# Reshaping a minibinder for a DUF6908 protein

The target is a DUF6908 domain-containing protein from Mariprofundus: MTREERIYKRLLKVFPDLESMDIGGHRKVVNEPYMPLSMDVLADTEYGRVISIAHNYVQNGDVMADPDMQLLVSFKKQTIQGMTFQNDGLGIYQECLFFDDNGKLMVQMSLLKSLNKFLDTWTKNLIAQGFVEAAQKQEVCDAD

The starting design is a 91-residue minibinder: MKINLDLDVDVKEFVKVLSKEDTEIALRFRRAFRGGRKMSKKQAQFYIQALLIRAAKEMSDEEAEKFLKALEKSEKLQEAAAFFEELLAER

Modelled complex:
């Protein structure tokens, strides 16, 4: 199983309805004492579904990302790849996988490997921190 | 409805309008545009498209009318305003 297949499996455990969600759909998983995890469905493309996941905190009234990543989800291949990375506290924004004006998918391969390595660690941590269980609890509560 | 990836939106003007909104939806999406000034046009438009779709589903009639009017006041946001109006008409 590849790294990108493992990332897919982990995130689909946290967000099992990801494929059926509409664009503009959103989930927020609260799991104290950890920062909440937000997910937004951003677009559907010929290469897959674009989503974001983020941990946010508030600084001087501003919502800050630590981090926010856009991800490319392929349900056909059962893979997730990192596209962007944003950390507002450090002033960092990177794009390693992105669409040009014609809709063609472009890549910076060395950045992609770095972002996917970070994402592999981050998603392992989400599992270990209990985000799957936290998401399931919220789903029951949000049903009312 | 098919999502329009060709939506041509002036990101700076959109962020100005968004910064005046106090809705939970607007506050959540405003964080994404902290990096949006460095973000490629296509990536920023993914966020704007998703926000407009979500806003159309979740805003009250009063909130949606106010937001639409704010978009319509900017000559640079006419395409976004038209898209949002179309989304509202379909709900």
């Amino acid at each position: 199983m590849t790294r990108e297949e493992r990332i897919y499996k982990r995130l689909l455990k946290v967000f099992p309805d990801l494929e059926s969600m509409d664009i503009g759909g959103h989930r927020k998983v609260v799991n104290e004492p950890y920062m909440p995890l937000s997910m937004d469905v951003l677009a559907d493309t010929e290469y897959g579904r674009v989503i974001s996941i983020a941990h946010n905190y508030v600084q001087n009234g501003d919502v800050m990302a630590d981090p926010d990543m856009q991800l490319l989800v392929s349900f056909k291949k059962q893979t997730i790849q990192g596209m962007t990375f944003q950390n507002d506290g450090l002033g960092i924004y990177q794009e390693c996988l992105f669409f040009d004006d014609n809709g063609k998918l472009m890549v910076q391969m060395s950045l992609l490997k770095s972002l996917n390595k970070f994402l592999d660690t981050w998603t392992k941590n989400l599992i270990a921190q209990g985000f799957v269980e936290a998401a399931q609890k919220q789903e029951v509560c949000d049903a009312d | 409805m098919k999502i329009n990836l060709d939506l041509d939106v002036d990101v700076k003007e959109f962020v100005k309008v968004l910064s005046k909104e106090d809705t939970e939806i607007a506050l959540r999406f405003r964080r994404a545009f902290r990096g949006g000034r460095k973000m490629s046009k296509k990536q920023a438009q993914f966020y704007i498209q998703a926000l407009l779709i979500r806003a159309a589903k979740e805003m009250s009639d009063e909130e949606a009318e106010k937001f639409l009017k704010a978009l319509e006041k900017s000559e640079k946001l006419q395409e976004a305003a038209a898209f949002f109006e179309e989304l509202l008409a379909e709900r």

The site lies mostly on the target's strands, where acidic residues (D40, D68, E95) mix with hydrophobic ones (L42, V50, Y93, F99). The binder meets it mainly with helices 2 and 3 and the loop between them. Every structure and outcome here is computed rather than measured.

Each variant is built on the best design so far and compared with it. Substitutions are always in the binder.

## 1. Y47A and Q49F

On helix 3, Y47 rests against target L42, S52 and Q70 and hydrogen-bonds to D68, while Q49 only grazes the surface. The pair is classed as reducing predicted affinity. A47 hardly reaches target L42 and F49 finds no lasting partner, so the lost tyrosine contacts are the likely cost.

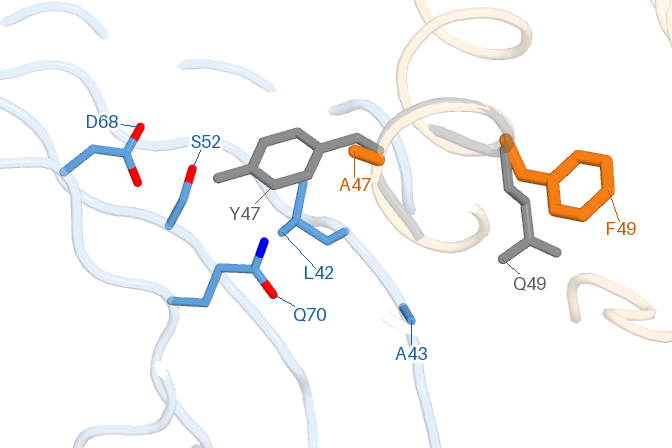
Y47A and Q49F near target L42, D68 and Q70, with old side chains gray, new ones orange and target residues blue. These views use one predicted model apiece and draw its polar contacts as dashes; the text counts only contacts that most of the models share.

## 2. S40I and Q49L

Loop residue S40 hydrogen-bonds to target E95 through both backbone and side chain; Q49 skims target L42 and A43. These substitutions probably impair binding severely. No reliable pose emerges. Isoleucine lacks serine's hydroxyl, but there are no contacts to confirm that as the cause.

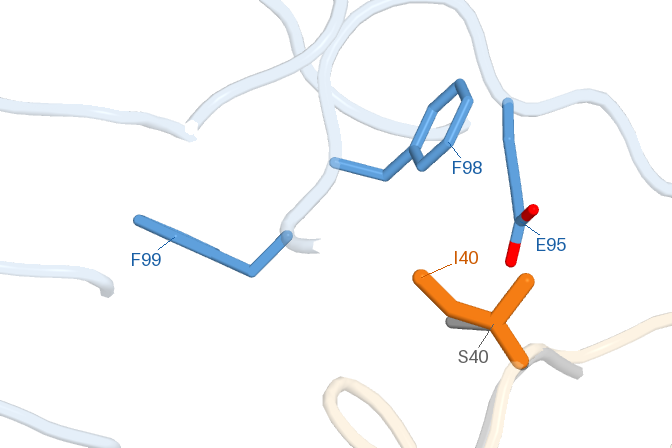
S40I beside target E95, F98 and F99.

## 3. R31A and F46M

R31, on helix 2, forms salt bridges with target D40 and D68 and hydrogen-bonds to N56. F46, on helix 3, lies against target A43, V50 and F99. Checked in silico, the variant looks like an upgrade, and both substitutions carry forward.

A31 keeps a backbone hydrogen bond to target Q86 and settles against V63 and M64, while M46 retains phenylalanine's partners. Binder E24 gains a salt bridge to target K28. A smaller or more flexible side chain may let the helices seat better, though neither substitution is tested alone.

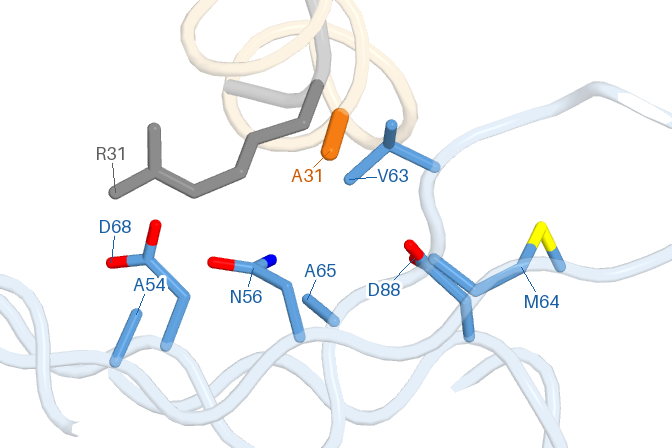
R31A among target N56, V63, M64 and D68.

## 4. R34S and A50R

R34, on helix 2, pairs with target D88 and contacts V63 and M64. A50, on helix 3, sits against target L42. The result is predicted to be a far looser binder. Its placement is uncertain; plausibly, arginine overcrowds alanine's space while serine gives up a salt bridge.

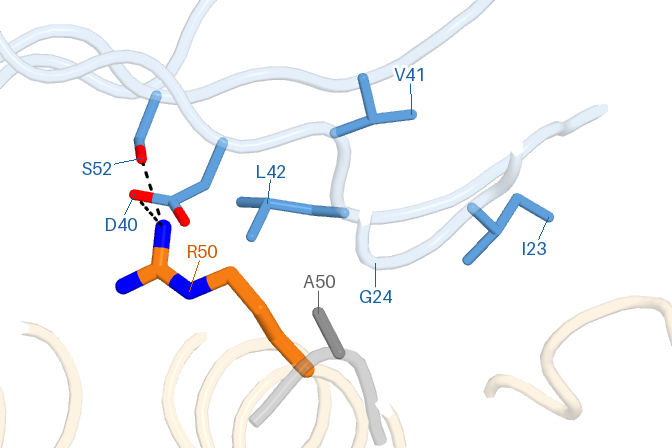
A50R near target D40, V41 and L42.

## 5. M39K and S40V

In the binder's loop, M39 leans on target Y93 and S40 hydrogen-bonds to target E95. Predicted binding deteriorates. K39 still meets Y93 and adds a hydrogen bond to target Q86. V40 keeps the backbone bond but trades the hydroxyl's bond for packing on target E95 and F98. Losing methionine or adding a branched residue could be responsible.

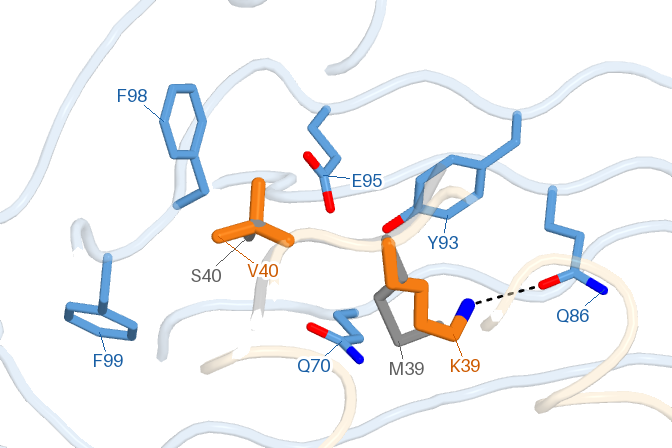
M39K and S40V beside target Q86, Y93, E95 and F98.

## 6. A32Y and Q43L

A32, on helix 2, brushes target D68 and Q86. Q43, on helix 3, hydrogen-bonds to target Q70 and the F99 backbone. This variant is expected to stick less well than the best design so far. The binder shifts, putting Y32 on target D40 and L42 and L43 on target V50. Added bulk and lost hydrogen bonds could each drive the move.

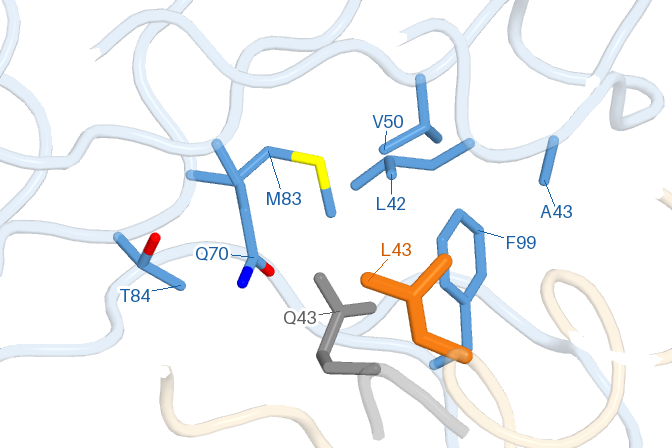
Q43L near target V50, Q70 and F99.

## 7. A32G and M39V

A32 makes only glancing contact, and M39 rests on target Y93. The prediction classes this pair as affinity-reducing. V39 still reaches Y93, but binder K38 loses it, and binder A31 leaves target M64. Glycine may loosen helix 2, or the shorter valine may reshape the loop.

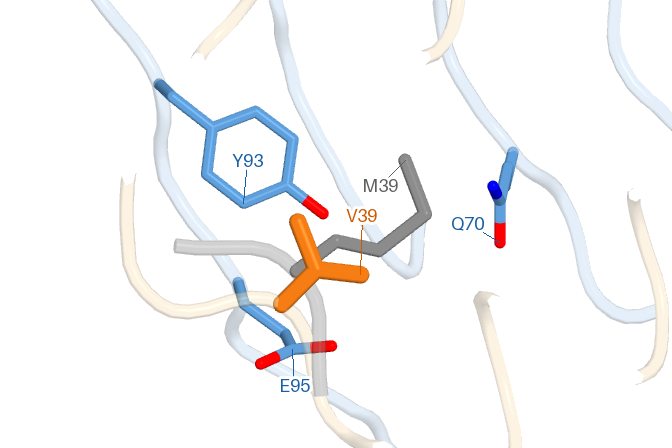
M39V beside target Q70, Y93 and E95.

## 8. A31L and K57A

A31 nestles against target V63 and M64, while K57, on helix 3, pairs with target D22. The substitutions are predicted to impair binding. L31 loses that packing and the backbone bond to target Q86, suggesting that leucine is too large. The D22 salt bridge also disappears and may contribute.

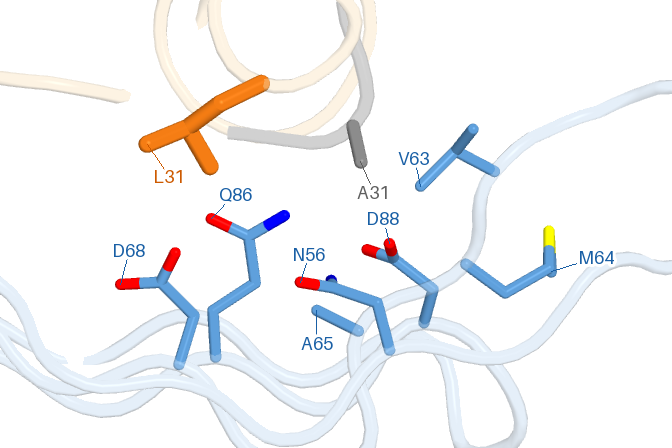
A31L among target V63, M64 and Q86.

## 9. G35E and K42L

G35, on helix 2, just reaches target Q86 and Y93; K42, on helix 3, lies along target F99 and D101. In silico this looks like a wash, and neither is kept. E35 packs against Q86 and Y93 but brings its negative charge near target D88, while L42 retains only F99. Gains and losses may cancel.

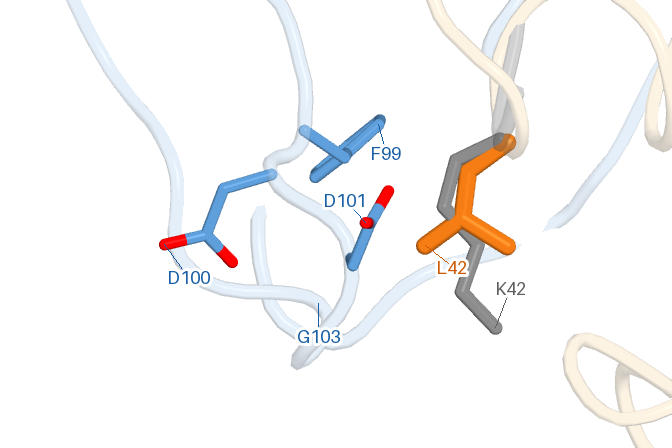
K42L beside target F99 and D101.

## 10. K38Y and R54E

Loop residue K38 touches target Y93. R54, on helix 3, lies over target G24 and H26 and pairs with D40. The modelled binder becomes much looser. Its pose changes, with Y38 moving to target V50 and F99 and E54 scarcely reaching target H26. Reversing the charge beside D40 is a likely cause, though tyrosine may also favor the displaced pose.

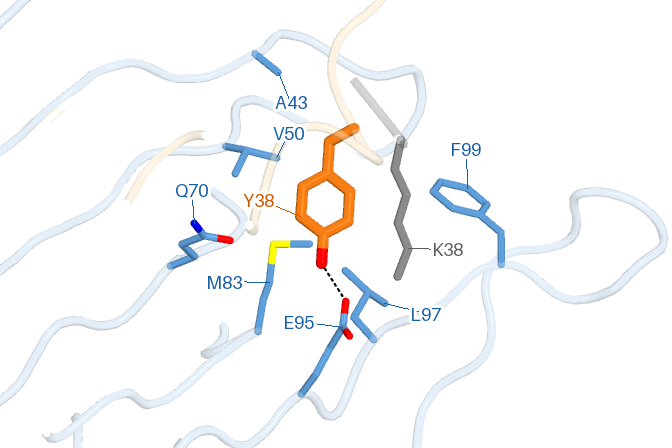
K38Y near target V50 and F99, with the old binder laid onto the new pose.

## 11. S40D and M46Y

S40 hydrogen-bonds to target E95, and M46 covers target A43, V50 and F99. Computed binding deteriorates sharply. Y46 keeps the same partners, but the new aspartate puts a negative charge beside E95, and binder Q43 loses its bond to target Q70. Repulsion is a plausible explanation, perhaps compounded by tyrosine's bulk.

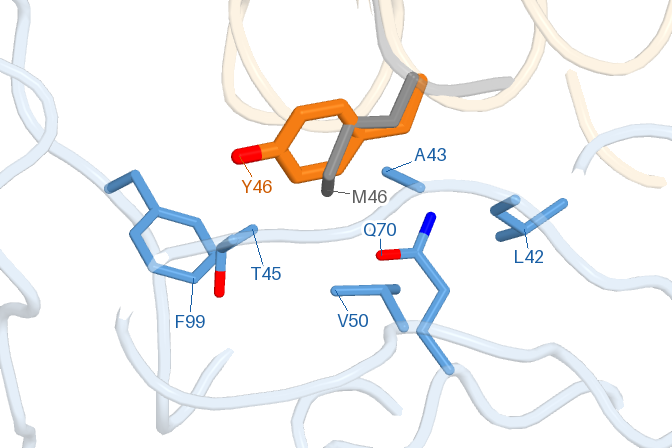
M46Y against target A43, V50 and F99.

## 12. R34I and Q49M

R34 engages target V63, M64 and D88, whereas Q49 has no regular partner. The variant is expected to stick about as well as the best design so far, and is not kept. Neither new residue holds a contact. R34's interactions therefore seem dispensable, which points toward A50R as the main problem in variant 4.

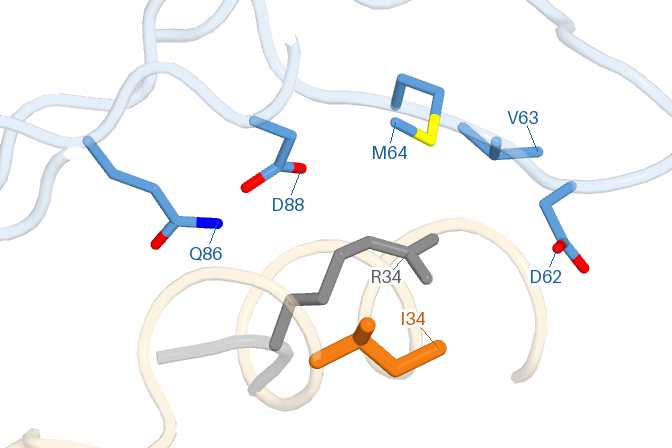
R34I near target V63, M64 and D88.

## 13. N4D, K42V and K73E

N4, in a loop, and K73, on helix 4, have no stable target contacts; K42 touches target F99 and D101. The predicted classification is affinity-neutral, so the design stays unchanged. V42 retains F99, which may be enough here. Binder K57 loses its salt bridge to target D22 without an evident penalty.

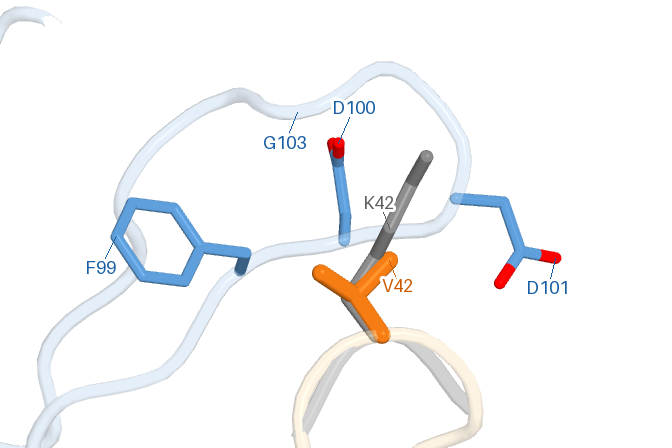
K42V beside target F99 and D101.

## 14. I25E, Q43T and L51Y

Neither I25 on helix 2 nor L51 on helix 3 consistently touches the target. Q43 contacts target Q70, F98 and F99. Together the substitutions are predicted to improve binding, and all three carry forward.

T43 hydrogen-bonds to target E95, and binder R28 moves from target S52 and D68 to S38 and N56. Threonine's short polar side chain may suit its acidic neighbor. E25 and Y51 make no lasting contact, but could act indirectly.

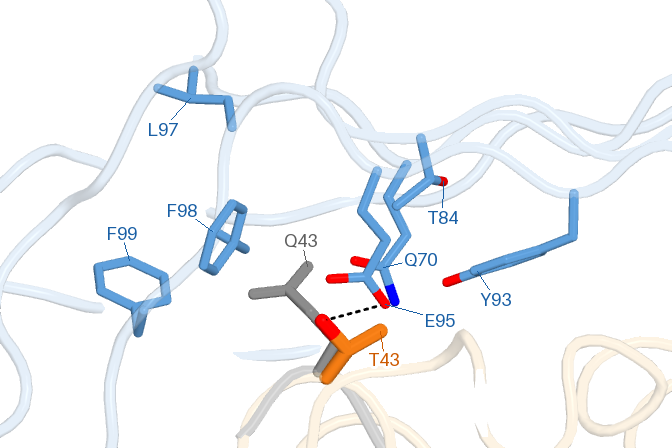
Q43T among target Q70, E95 and F98.

## 15. S40M, K42Y and K57H

S40 bonds to target E95, K42 meets target F99 and D101, and K57 pairs with target D22. Computationally the result looks like a draw, and none is kept. M40 preserves the backbone bond and packs on target E95 and F98, while Y42 spreads across target F99 to D101 and G103. H57 loses the salt bridge. The extra packing may offset lost polar contacts.

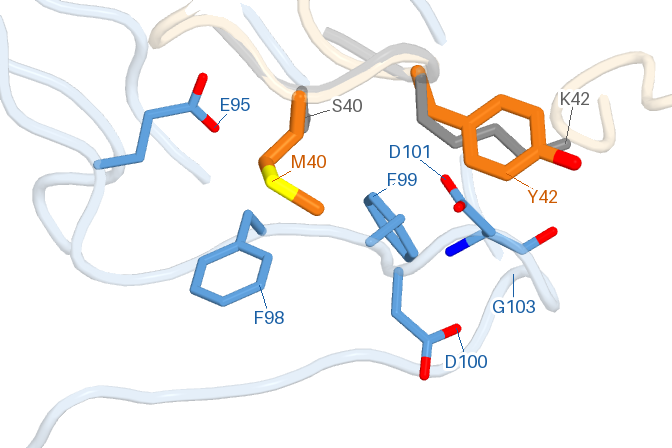
K42Y and S40M near target E95, F98, F99 and D101.

## 16. R30K and Y47K

R30, on helix 2, forms a salt bridge with target D62. Y47 contacts target L42, S52, D68 and Q70. The pair is predicted to make a tighter binder, and both substitutions carry forward.

K30 has no steady partner, and K47 hydrogen-bonds to target Q70. These sparser contacts do not explain the gain. Lysine's positive charge may suit the acidic surroundings, something alanine could not offer in variant 1.

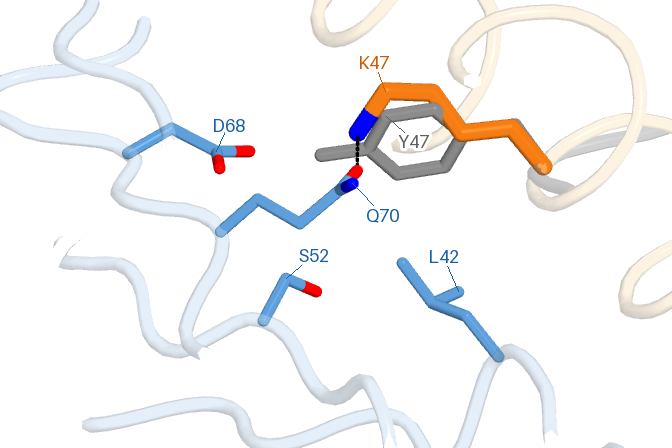
Y47K among target L42, S52, D68 and Q70.

## 17. L5M and A50Q

Loop residue L5 grazes target A43 and T45, and A50 rests on target L42. Modelled binding falls steeply. M5 packs on A43 and Q50 gains a hydrogen bond to target D40, but binder R54 loses its bonds to the target backbone at G24 and G25. As suspected with arginine, a long residue at position 50 may crowd the interface.

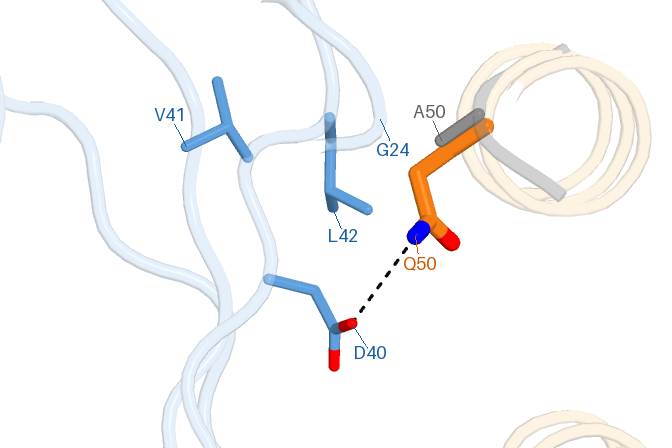
A50Q beside target G24, D40 and L42.

## 18. I3L, K12E and L27K

Loop residue I3 touches target I23, L27 on helix 2 touches target V63, and K12 on helix 1 has no regular partner. The variant is expected to stick about equally well, and is set aside. L3 keeps I23 and adds target A43, while K27 still meets V63. Preserved packing probably explains the tie.

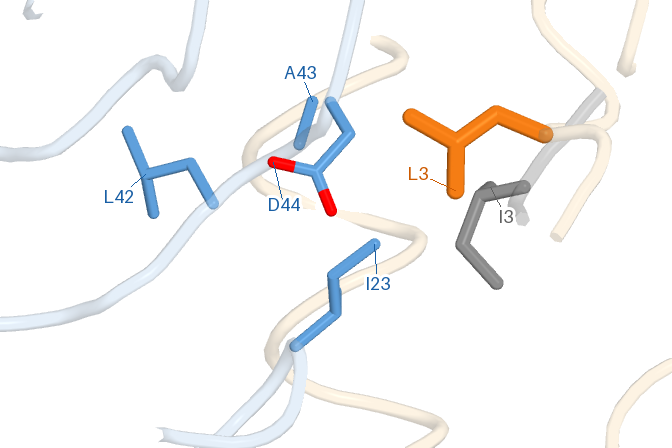
I3L near target I23 and A43.

## 19. A31I and S40T

A31 packs against target V63, with a backbone bond to Q86. S40 bonds to target E95 and touches F98. The pair falls in the predicted affinity-reducing class. All those contacts survive, so they do not explain the decline. Both new residues branch next to the backbone, which might strain a close fit.

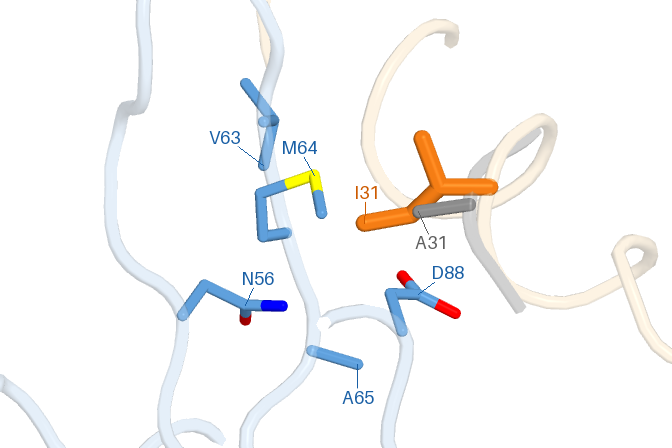
A31I among target N56, V63 and M64.

## What this target wants

The best design overall is variant 16, carrying I25E, R30K, R31A, Q43T, F46M, Y47K and L51Y. It is predicted to bind far better than the start, with a confidently modelled interface.

Its sequence is: MKINLDLDVDVKEFVKVLSKEDTEEALRFKAAFRGGRKMSKKTAQMKIQAYLIRAAKEMSDEEAEKFLKALEKSEKLQEAAAFFEELLAER

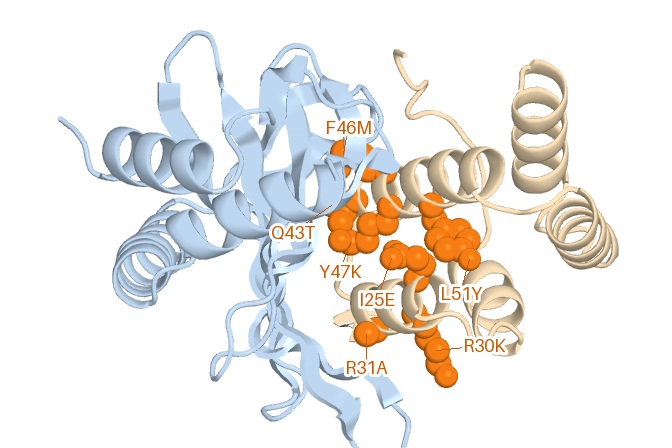
The final complex, with the target pale blue, the binder pale orange and side chains that differ from the start as orange spheres.

The predictions favor positive and polar groups facing the target's acidic and polar residues. Binder R28 and R54 pair with target D40, T43 bonds to target E95, and K47 bonds to target Q70. Hydrophobic packing completes the interface, with binder M39 on target Y93 and M46 on target A43, V50 and F99.

They also favor alanine at binder positions 31 and 50. Every variant that enlarges either alanine fares worse, although each includes another substitution. At binder position 40, serine is the safest choice for meeting target E95: methionine is tolerated in one combination, whereas variants with aspartate, valine, threonine or isoleucine all lose ground. Binder positions 34, 42 and 57 appear more forgiving.

The predictions argue against acidic residues at binder positions 40 and 54, and against extra bulk where the helices approach the target closely, even when it brings a new hydrogen bond.